An arginine stands out at the middle of this site on a phosphopantetheine binding protein from the Terrabacteria group. It sits in a loop, with a hydrophobic helical patch on one side and the protein's polar C-terminal end on the other. Every structure and effect described here comes from a structure prediction model, and no binding has been measured.

Target: MRDQTVVDVVFEEWRSALGAEHPAEDDDFFAAGGDSQLALQMVSRIERRLDIRFPLEVLFIEGTLGSVLNACEERVSA

Starting antibody Fv: VH: EVQLEQSGAELMKPGASVKISCKATGYTSTNSPTEWIKQRPGHSLEWIGEILHKDGVAYYNEKVKGKVTFTADASSNTAYMQLSSLTSEDSAVYYCARYHNLQEYWGQGTTLTVSS VL: DIELTQSPATLSVTPGDSVSLSCRASQSVHILVHWYQQKSHESPRLLIKYASQLMSGIPSRFSGSGSGTDFTLSINSVETEDFGVYFCQQSFLLPRTFGGGTKLDIK

Computed backbone of the complex, before any changes:
Amino acid sequence: MRDQTVVDVVFEEWRSALGAEHPAEDDDFFAAGGDSQLALQMVSRIERRLDIRFPLEVLFIEGTLGSVLNACEERVSA
Amino acid sequence: EVQLEQSGAELMKPGASVKISCKATGYTSTNSPTEWIKQRPGHSLEWIGEILHKDGVAYYNEKVKGKVTFTADASSNTAYMQLSSLTSEDSAVYYCARYHNLQEYWGQGTTLTVSS
Amino acid sequence: DIELTQSPATLSVTPGDSVSLSCRASQSVHILVHWYQQKSHESPRLLIKYASQLMSGIPSRFSGSGSGTDFTLSINSVETEDFGVYFCQQSFLLPRTFGGGTKLDIK
Repeated sequence: MRDQTVVDVVFEEWRSALGAEHPAEDDDFFAAGGDSQLALQMVSRIERRLDIRFPLEVLFIEGTLGSVLNACEERVSA
Repeated sequence: EVQLEQSGAELMKPGASVKISCKATGYTSTNSPTEWIKQRPGHSLEWIGEILHKDGVAYYNEKVKGKVTFTADASSNTAYMQLSSLTSEDSAVYYCARYHNLQEYWGQGTTLTVSS
Repeated sequence: DIELTQSPATLSVTPGDSVSLSCRASQSVHILVHWYQQKSHESPRLLIKYASQLMSGIPSRFSGSGSGTDFTLSINSVETEDFGVYFCQQSFLLPRTFGGGTKLDIK
């Protein structure tokens, strides 16, 4: 069961960064046209909105929207 | 005021165990991970590992496997690191670090001295 | 483990000089390098994350650059409060590792 605040923030920032209208959890950030600069910008916005330190390496190693959601959920306030 | 308060200096004999604490005060979150870092005199910083407080998952540097155990207590917003089977190689300053509000906070350090 | 090699080991400068500190990784870490400052008898302080992102409250005379294996911390016009030891850290692969440090001394 996903945290709705995390879902709302991450989906919004993912859509904004990539121009994707209907992102799916298996979508890969770099395959969808992302690059290191877009990754850094998107993650910085997520960090501010969720008040977390996001492990940017997740994008370079796993790269999926689902992996971003998981990493955020592990770190947000209860 | 946001800060991490570590337990005080420890003087231990070889073979003993010690538990170092890192209490977060002024934090609005209990789930932010805690990292632990070792620094021996005249040496660089060494990453020991981290604990993800939400699910208790810990990641350890392989070099400390079997020596170090991390725990966390959500009710007191405190992380713990236990070191077992102490040797003189464990003599160091130990730091904890956590993120809050887009900043990284470090504890003041806990000096551990292991001498026979 | 990913090794980080910092050079020089010690750098002696006069306040007002501009300096660059090098950090080289044994393999690509993309932009996942961070820079810390440690003054005598103090805890480390995060200056720059992800190669180039200056942390809030850090003076703008500090900057970082690099990607892949070669990273640089630059200080434009060193001030007396900047003396201390500087460490780079990679967070790409576990275990996270630190460089050996560069000591910035007054000449």

Numbering runs sequentially along each chain, and binder residues are always marked heavy or light. At the start, heavy Y99 lies against target R53, and heavy E104 forms a salt bridge with it. Light I31, light L32 and light Y50 cover the patch of target L40, L56 and F60, while the first two heavy loops reach the C-terminal end.

## Round 1

With heavy L52D + heavy K54H + light H30Q + light R96Y, predicted affinity falls sharply. The original residues touch target E74 and F60, hydrogen-bond to the E73 backbone and form a salt bridge with E57. The variant cannot be placed reliably on the target, and no single swap can be blamed. The starting design stays.

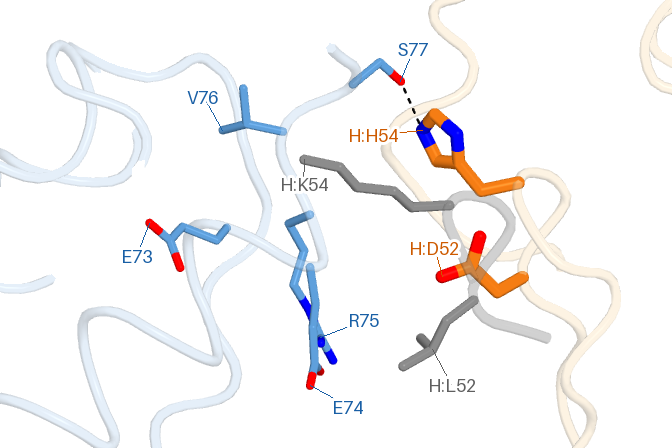
Heavy K54H + heavy L52D near target E73, E74 and R75, with old side chains gray, new ones orange and target residues blue. Each close-up shows one of several predicted models, with close polar atoms joined by dashes; the text counts only contacts that most of the models share.

## Round 2

Heavy S32T leaves predicted binding essentially unchanged. Serine and threonine both just graze target R75 from CDR-H1, so the added methyl group seems to find little to do. The swap is not kept.

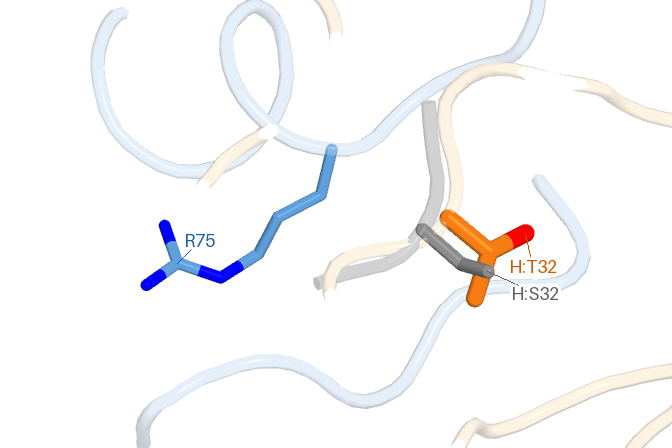
Heavy S32T beside target R75.

## Round 3

Heavy V57K gives a better predicted binder and becomes the best design so far. Neither valine nor lysine holds a consistent target contact from this CDR-H2 position, so direct contacts do not explain the gain. Longer-range attraction to target E74 is one possibility.

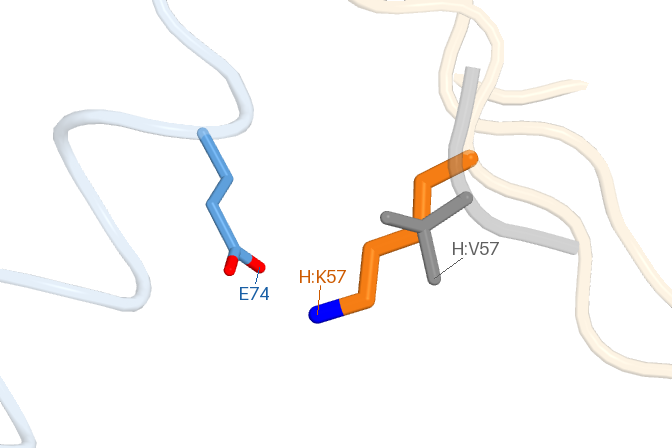
Heavy V57K with target E74.

## Round 4

Heavy L52Q is predicted to be harmless but brings no gain, and leucine stays. In CDR-H2, leucine rests against target E74, whereas glutamine only brushes E74 and R75. New contacts elsewhere, including a salt bridge from heavy E35 to target R53, may compensate.

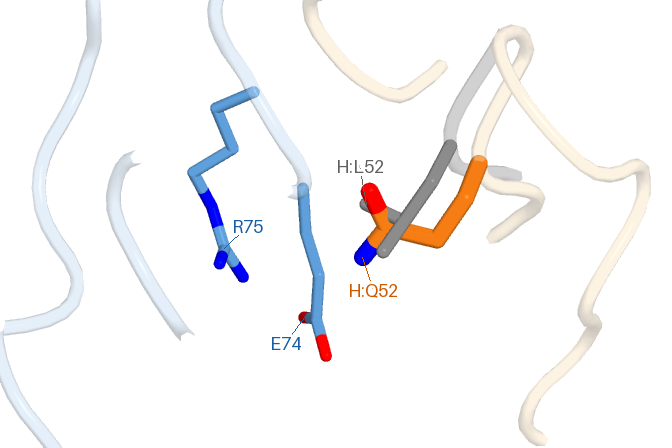
Heavy L52Q near target E74 and R75.

## Round 5

Predicted binding is reduced by heavy Y99N, which is dropped. The CDR-H3 tyrosine lies against target I52 and R53, while asparagine reaches only R53. The smaller side chain probably covers too little of this loop.

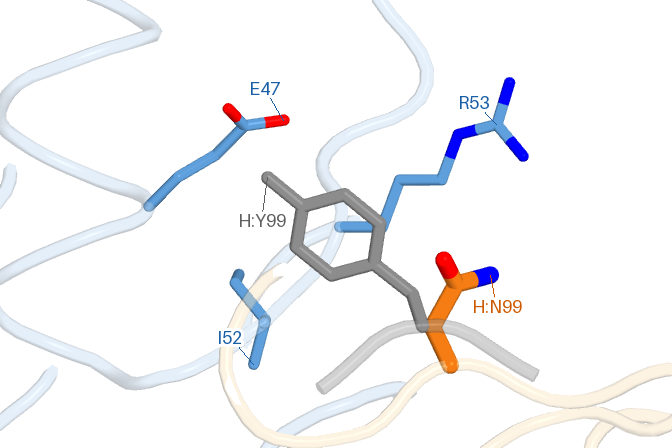
Heavy Y99N with target E47, I52 and R53.

## Round 6

With heavy Y99W, predicted affinity holds about level. Tryptophan preserves the packing against target I52 and R53, consistent with a preference for a broad ring. It adds a hydrogen bond to the I52 backbone, perhaps offset by heavy D55 approaching the similarly charged target E74. Tyrosine stays.

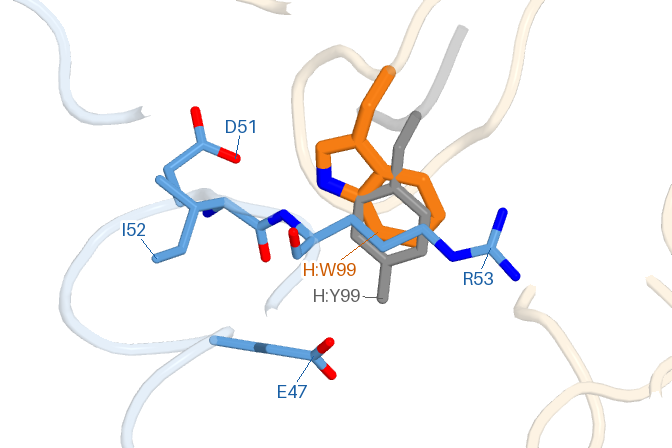
Heavy Y99W beside target D51, I52 and R53.

## Round 7

Light I31W makes a poorer predicted binder and is set aside. In CDR-L1, isoleucine meets target S36, L40, L56 and F60, and tryptophan keeps these and adds A39. However, heavy L102 loses target E47 and light F92 loses target I61, suggesting that the bulk disturbs the wider fit.

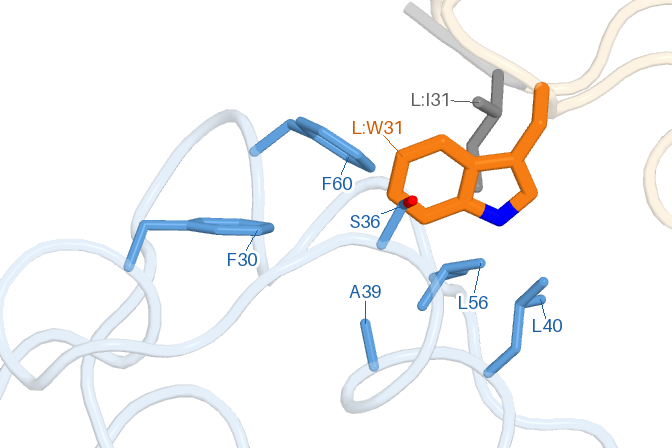
Light I31W among target S36, A39, L40, L56 and F60.

## Round 8

Heavy L52V is predicted to be harmful, so leucine remains. Valine still touches target E74, but heavy S29 loses its hydrogen bond to target S77. The shorter, beta-branched side chain may shift how the heavy loops sit.

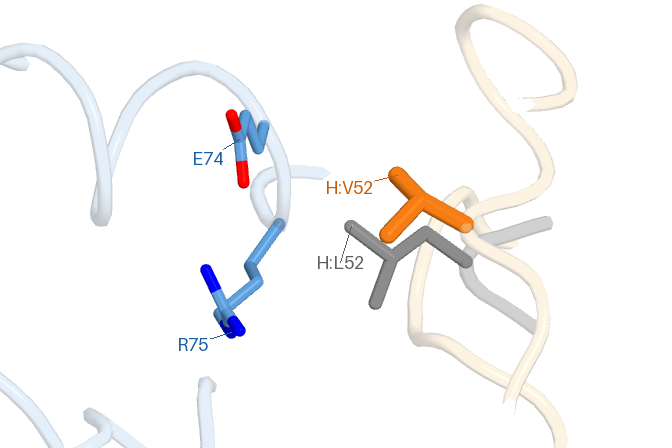
Heavy L52V beside target E74 and R75.

## Round 9

Heavy E50D greatly reduces predicted binding and is discarded. The CDR-H2 glutamate has no stable target contact, and the aspartate variant yields no trustworthy complex, so contacts offer no explanation. Glutamate's extra length may support the binder's own loops.

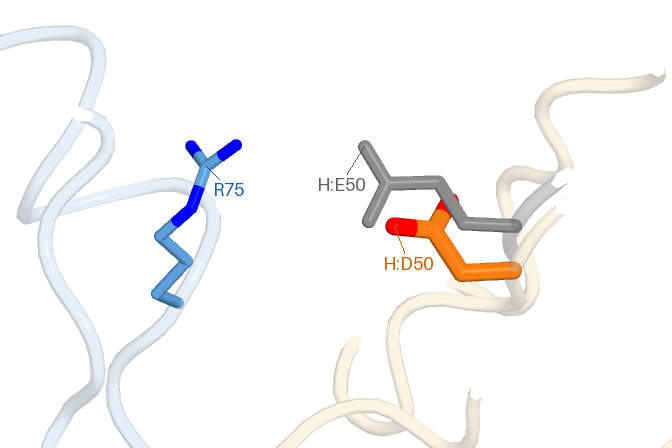
Heavy E50D with target R75.

## Round 10

Heavy S29P + heavy L52F + light I31P + light Y50W produces a far poorer predicted binder, and none is kept. The swaps alter residues that bond to target S77, touch E74 and cover the hydrophobic patch. Prolines could distort the loops and larger rings could crowd the interface, but the modelled placement is too uncertain to tell.

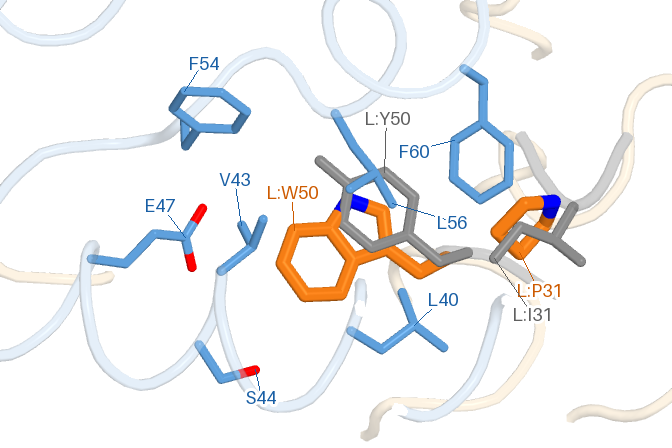
Light Y50W + light I31P near target L40, F54, L56 and F60.

## Round 11

Predicted affinity rises with heavy S32Y, which joins heavy V57K in the best design so far. Serine has no lasting contact here, whereas tyrosine lies along target D51, I52 and R53, hydrogen-bonding to the D51 side chain and the backbones of D51 and I52. Its reach and polar tip appear to outweigh losses elsewhere, including the bond from heavy N31 to the target V76 backbone.

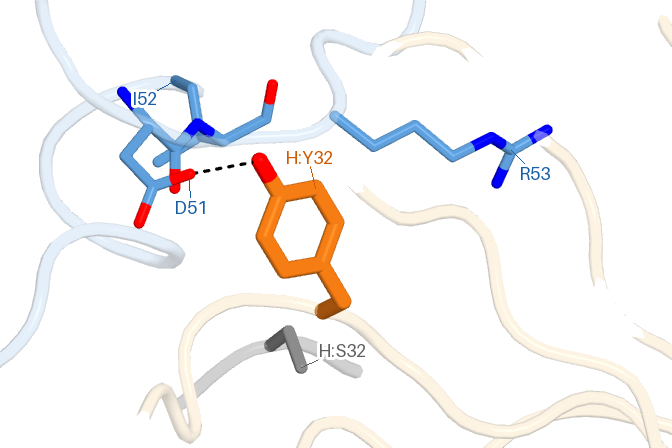
Heavy S32Y with target D51, I52 and R53.

## Round 12

Heavy Y32N + heavy E35T + heavy L52E + heavy Y99W leaves predicted binding about the same and is not adopted. Heavy N32 gives up target D51 but still touches I52 and R53 and bonds to the R53 backbone. Heavy E52 pairs with target R75 at the price of sitting near acidic E74. Heavy W99 stays against R53, and heavy T35 loses a marginal contact there. Gains and losses may cancel.

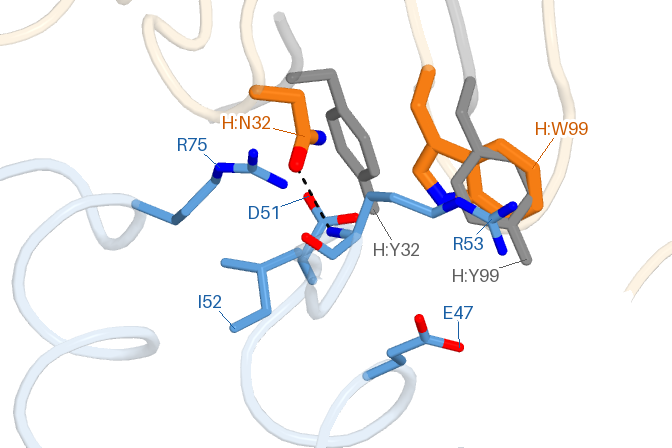
Heavy Y32N + heavy Y99W around target D51, I52 and R53.

## Round 13

For heavy P33G + heavy L52F + heavy K54R + light I31V, predicted affinity falls steeply, and the set is dropped. Beforehand, heavy K54 bonds to the backbones of target E73 and V76, and light I31 sits on the hydrophobic patch. No dependable complex emerges afterwards. Heavy L52F also appears in round 10, which makes it a suspect, but neither round isolates it.

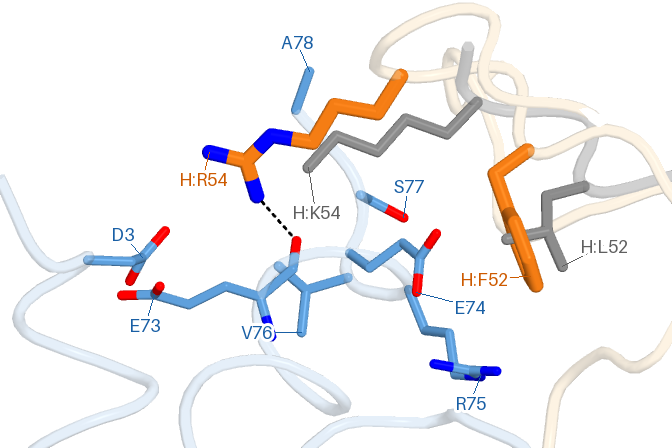
Heavy K54R + heavy L52F near target E73, E74, R75 and V76.

## Round 14

Heavy K54H + light M55E + light L94K + light R96Y is predicted to be helpful, and all four enter the best design so far. Heavy H54 trades lysine's backbone bonds for one to target E74 and rests against R75 and S77. In CDR-L3, light Y96 replaces the salt bridge to target E57 with a hydrogen bond and removes a positive charge near R53, which now bonds to light Y50.

Less repulsion may contribute, although light K94 brings a like charge near target R75, and light E55 makes no steady contact. The credit belongs to the set. Two of these swaps appear in round 1, so a group's poor result need not condemn each member.

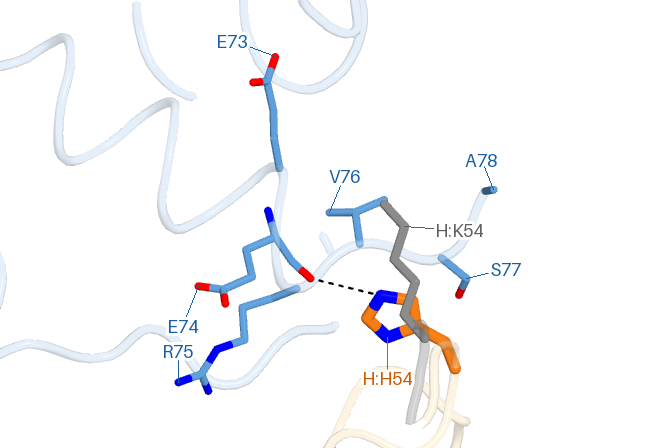
Heavy K54H beside target E74, R75 and S77.

## Round 15

Heavy S29R lowers predicted affinity and is not kept. Arginine turns serine's hydrogen bond with target D51 into a salt bridge, but neighbouring heavy N31 loses its hold on target I52 and the D51 and S77 backbones, bonding to the R75 backbone instead. The long side chain seems to unsettle CDR-H1.

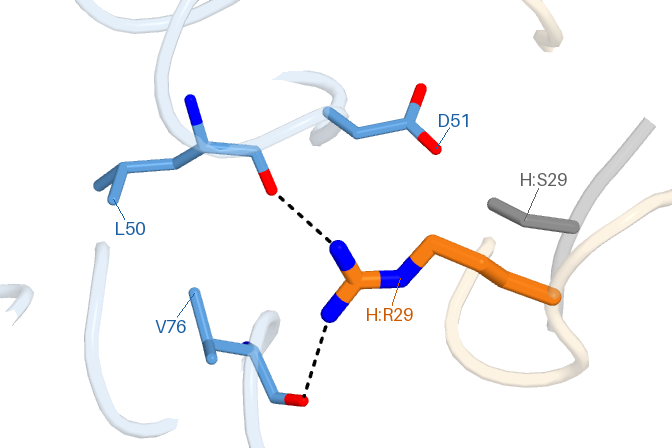
Heavy S29R near target L50, D51 and V76.

## Round 16

Predicted binding is reduced with heavy Y27S + heavy T30K + light S91D + light Y96R, so the best design so far stands. Light R96 regains its salt bridge to target E57, while light D91 pairs with target R53 but sits near acidic E57. Heavy K30 settles against target S77, heavy S27 makes no regular contact, and light L93 loses target I61. Crowded charges may cost more than the new pairs return, though the swaps cannot be separated.

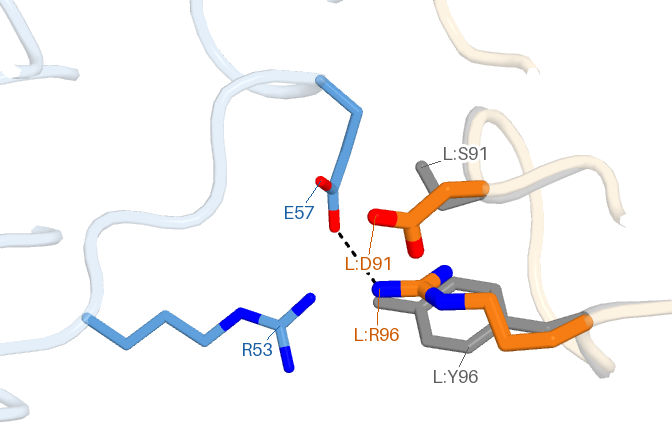
Light S91D + light Y96R with target R53 and E57.

## The design and the site

The best design overall comes from round 14 and is a far better predicted binder than the start. It carries heavy S32Y + heavy K54H + heavy V57K + light M55E + light L94K + light R96Y.

Final design: VH: EVQLEQSGAELMKPGASVKISCKATGYTSTNYPTEWIKQRPGHSLEWIGEILHHDGKAYYNEKVKGKVTFTADASSNTAYMQLSSLTSEDSAVYYCARYHNLQEYWGQGTTLTVSS VL: DIELTQSPATLSVTPGDSVSLSCRASQSVHILVHWYQQKSHESPRLLIKYASQLESGIPSRFSGSGSGTDFTLSINSVETEDFGVYFCQQSFLKPYTFGGGTKLDIK

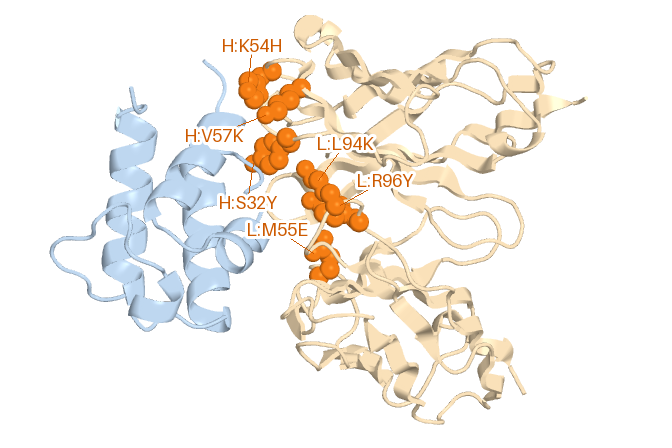
The final complex, with the target pale blue, the binder pale orange and side chains that differ from the start as orange spheres.

At the target's D51–R53 loop, the predictions favor broad side chains that can hydrogen-bond: tyrosine at heavy 32, and tyrosine or tryptophan at heavy 99. Serine suits heavy 29 better than arginine, probably because it leaves heavy N31 in place.

Over target L40, L56, F60 and I61, they favor keeping the hydrophobic cover of light I31, light L32, light Y50, light F92 and light L93. At the C-terminal end, heavy L52 and heavy H54 supply packing, and heavy K57 forms a salt bridge with target E74 in the final model. Light Y96 offers target E57 a neutral partner, though it and heavy H54 are supported only as part of a set.

The predictions argue against tryptophan at light 31 and against trimming heavy E50 to aspartate, heavy L52 to valine or heavy Y99 to asparagine. They also favor preserving neighbouring contacts over adding a salt bridge at their expense.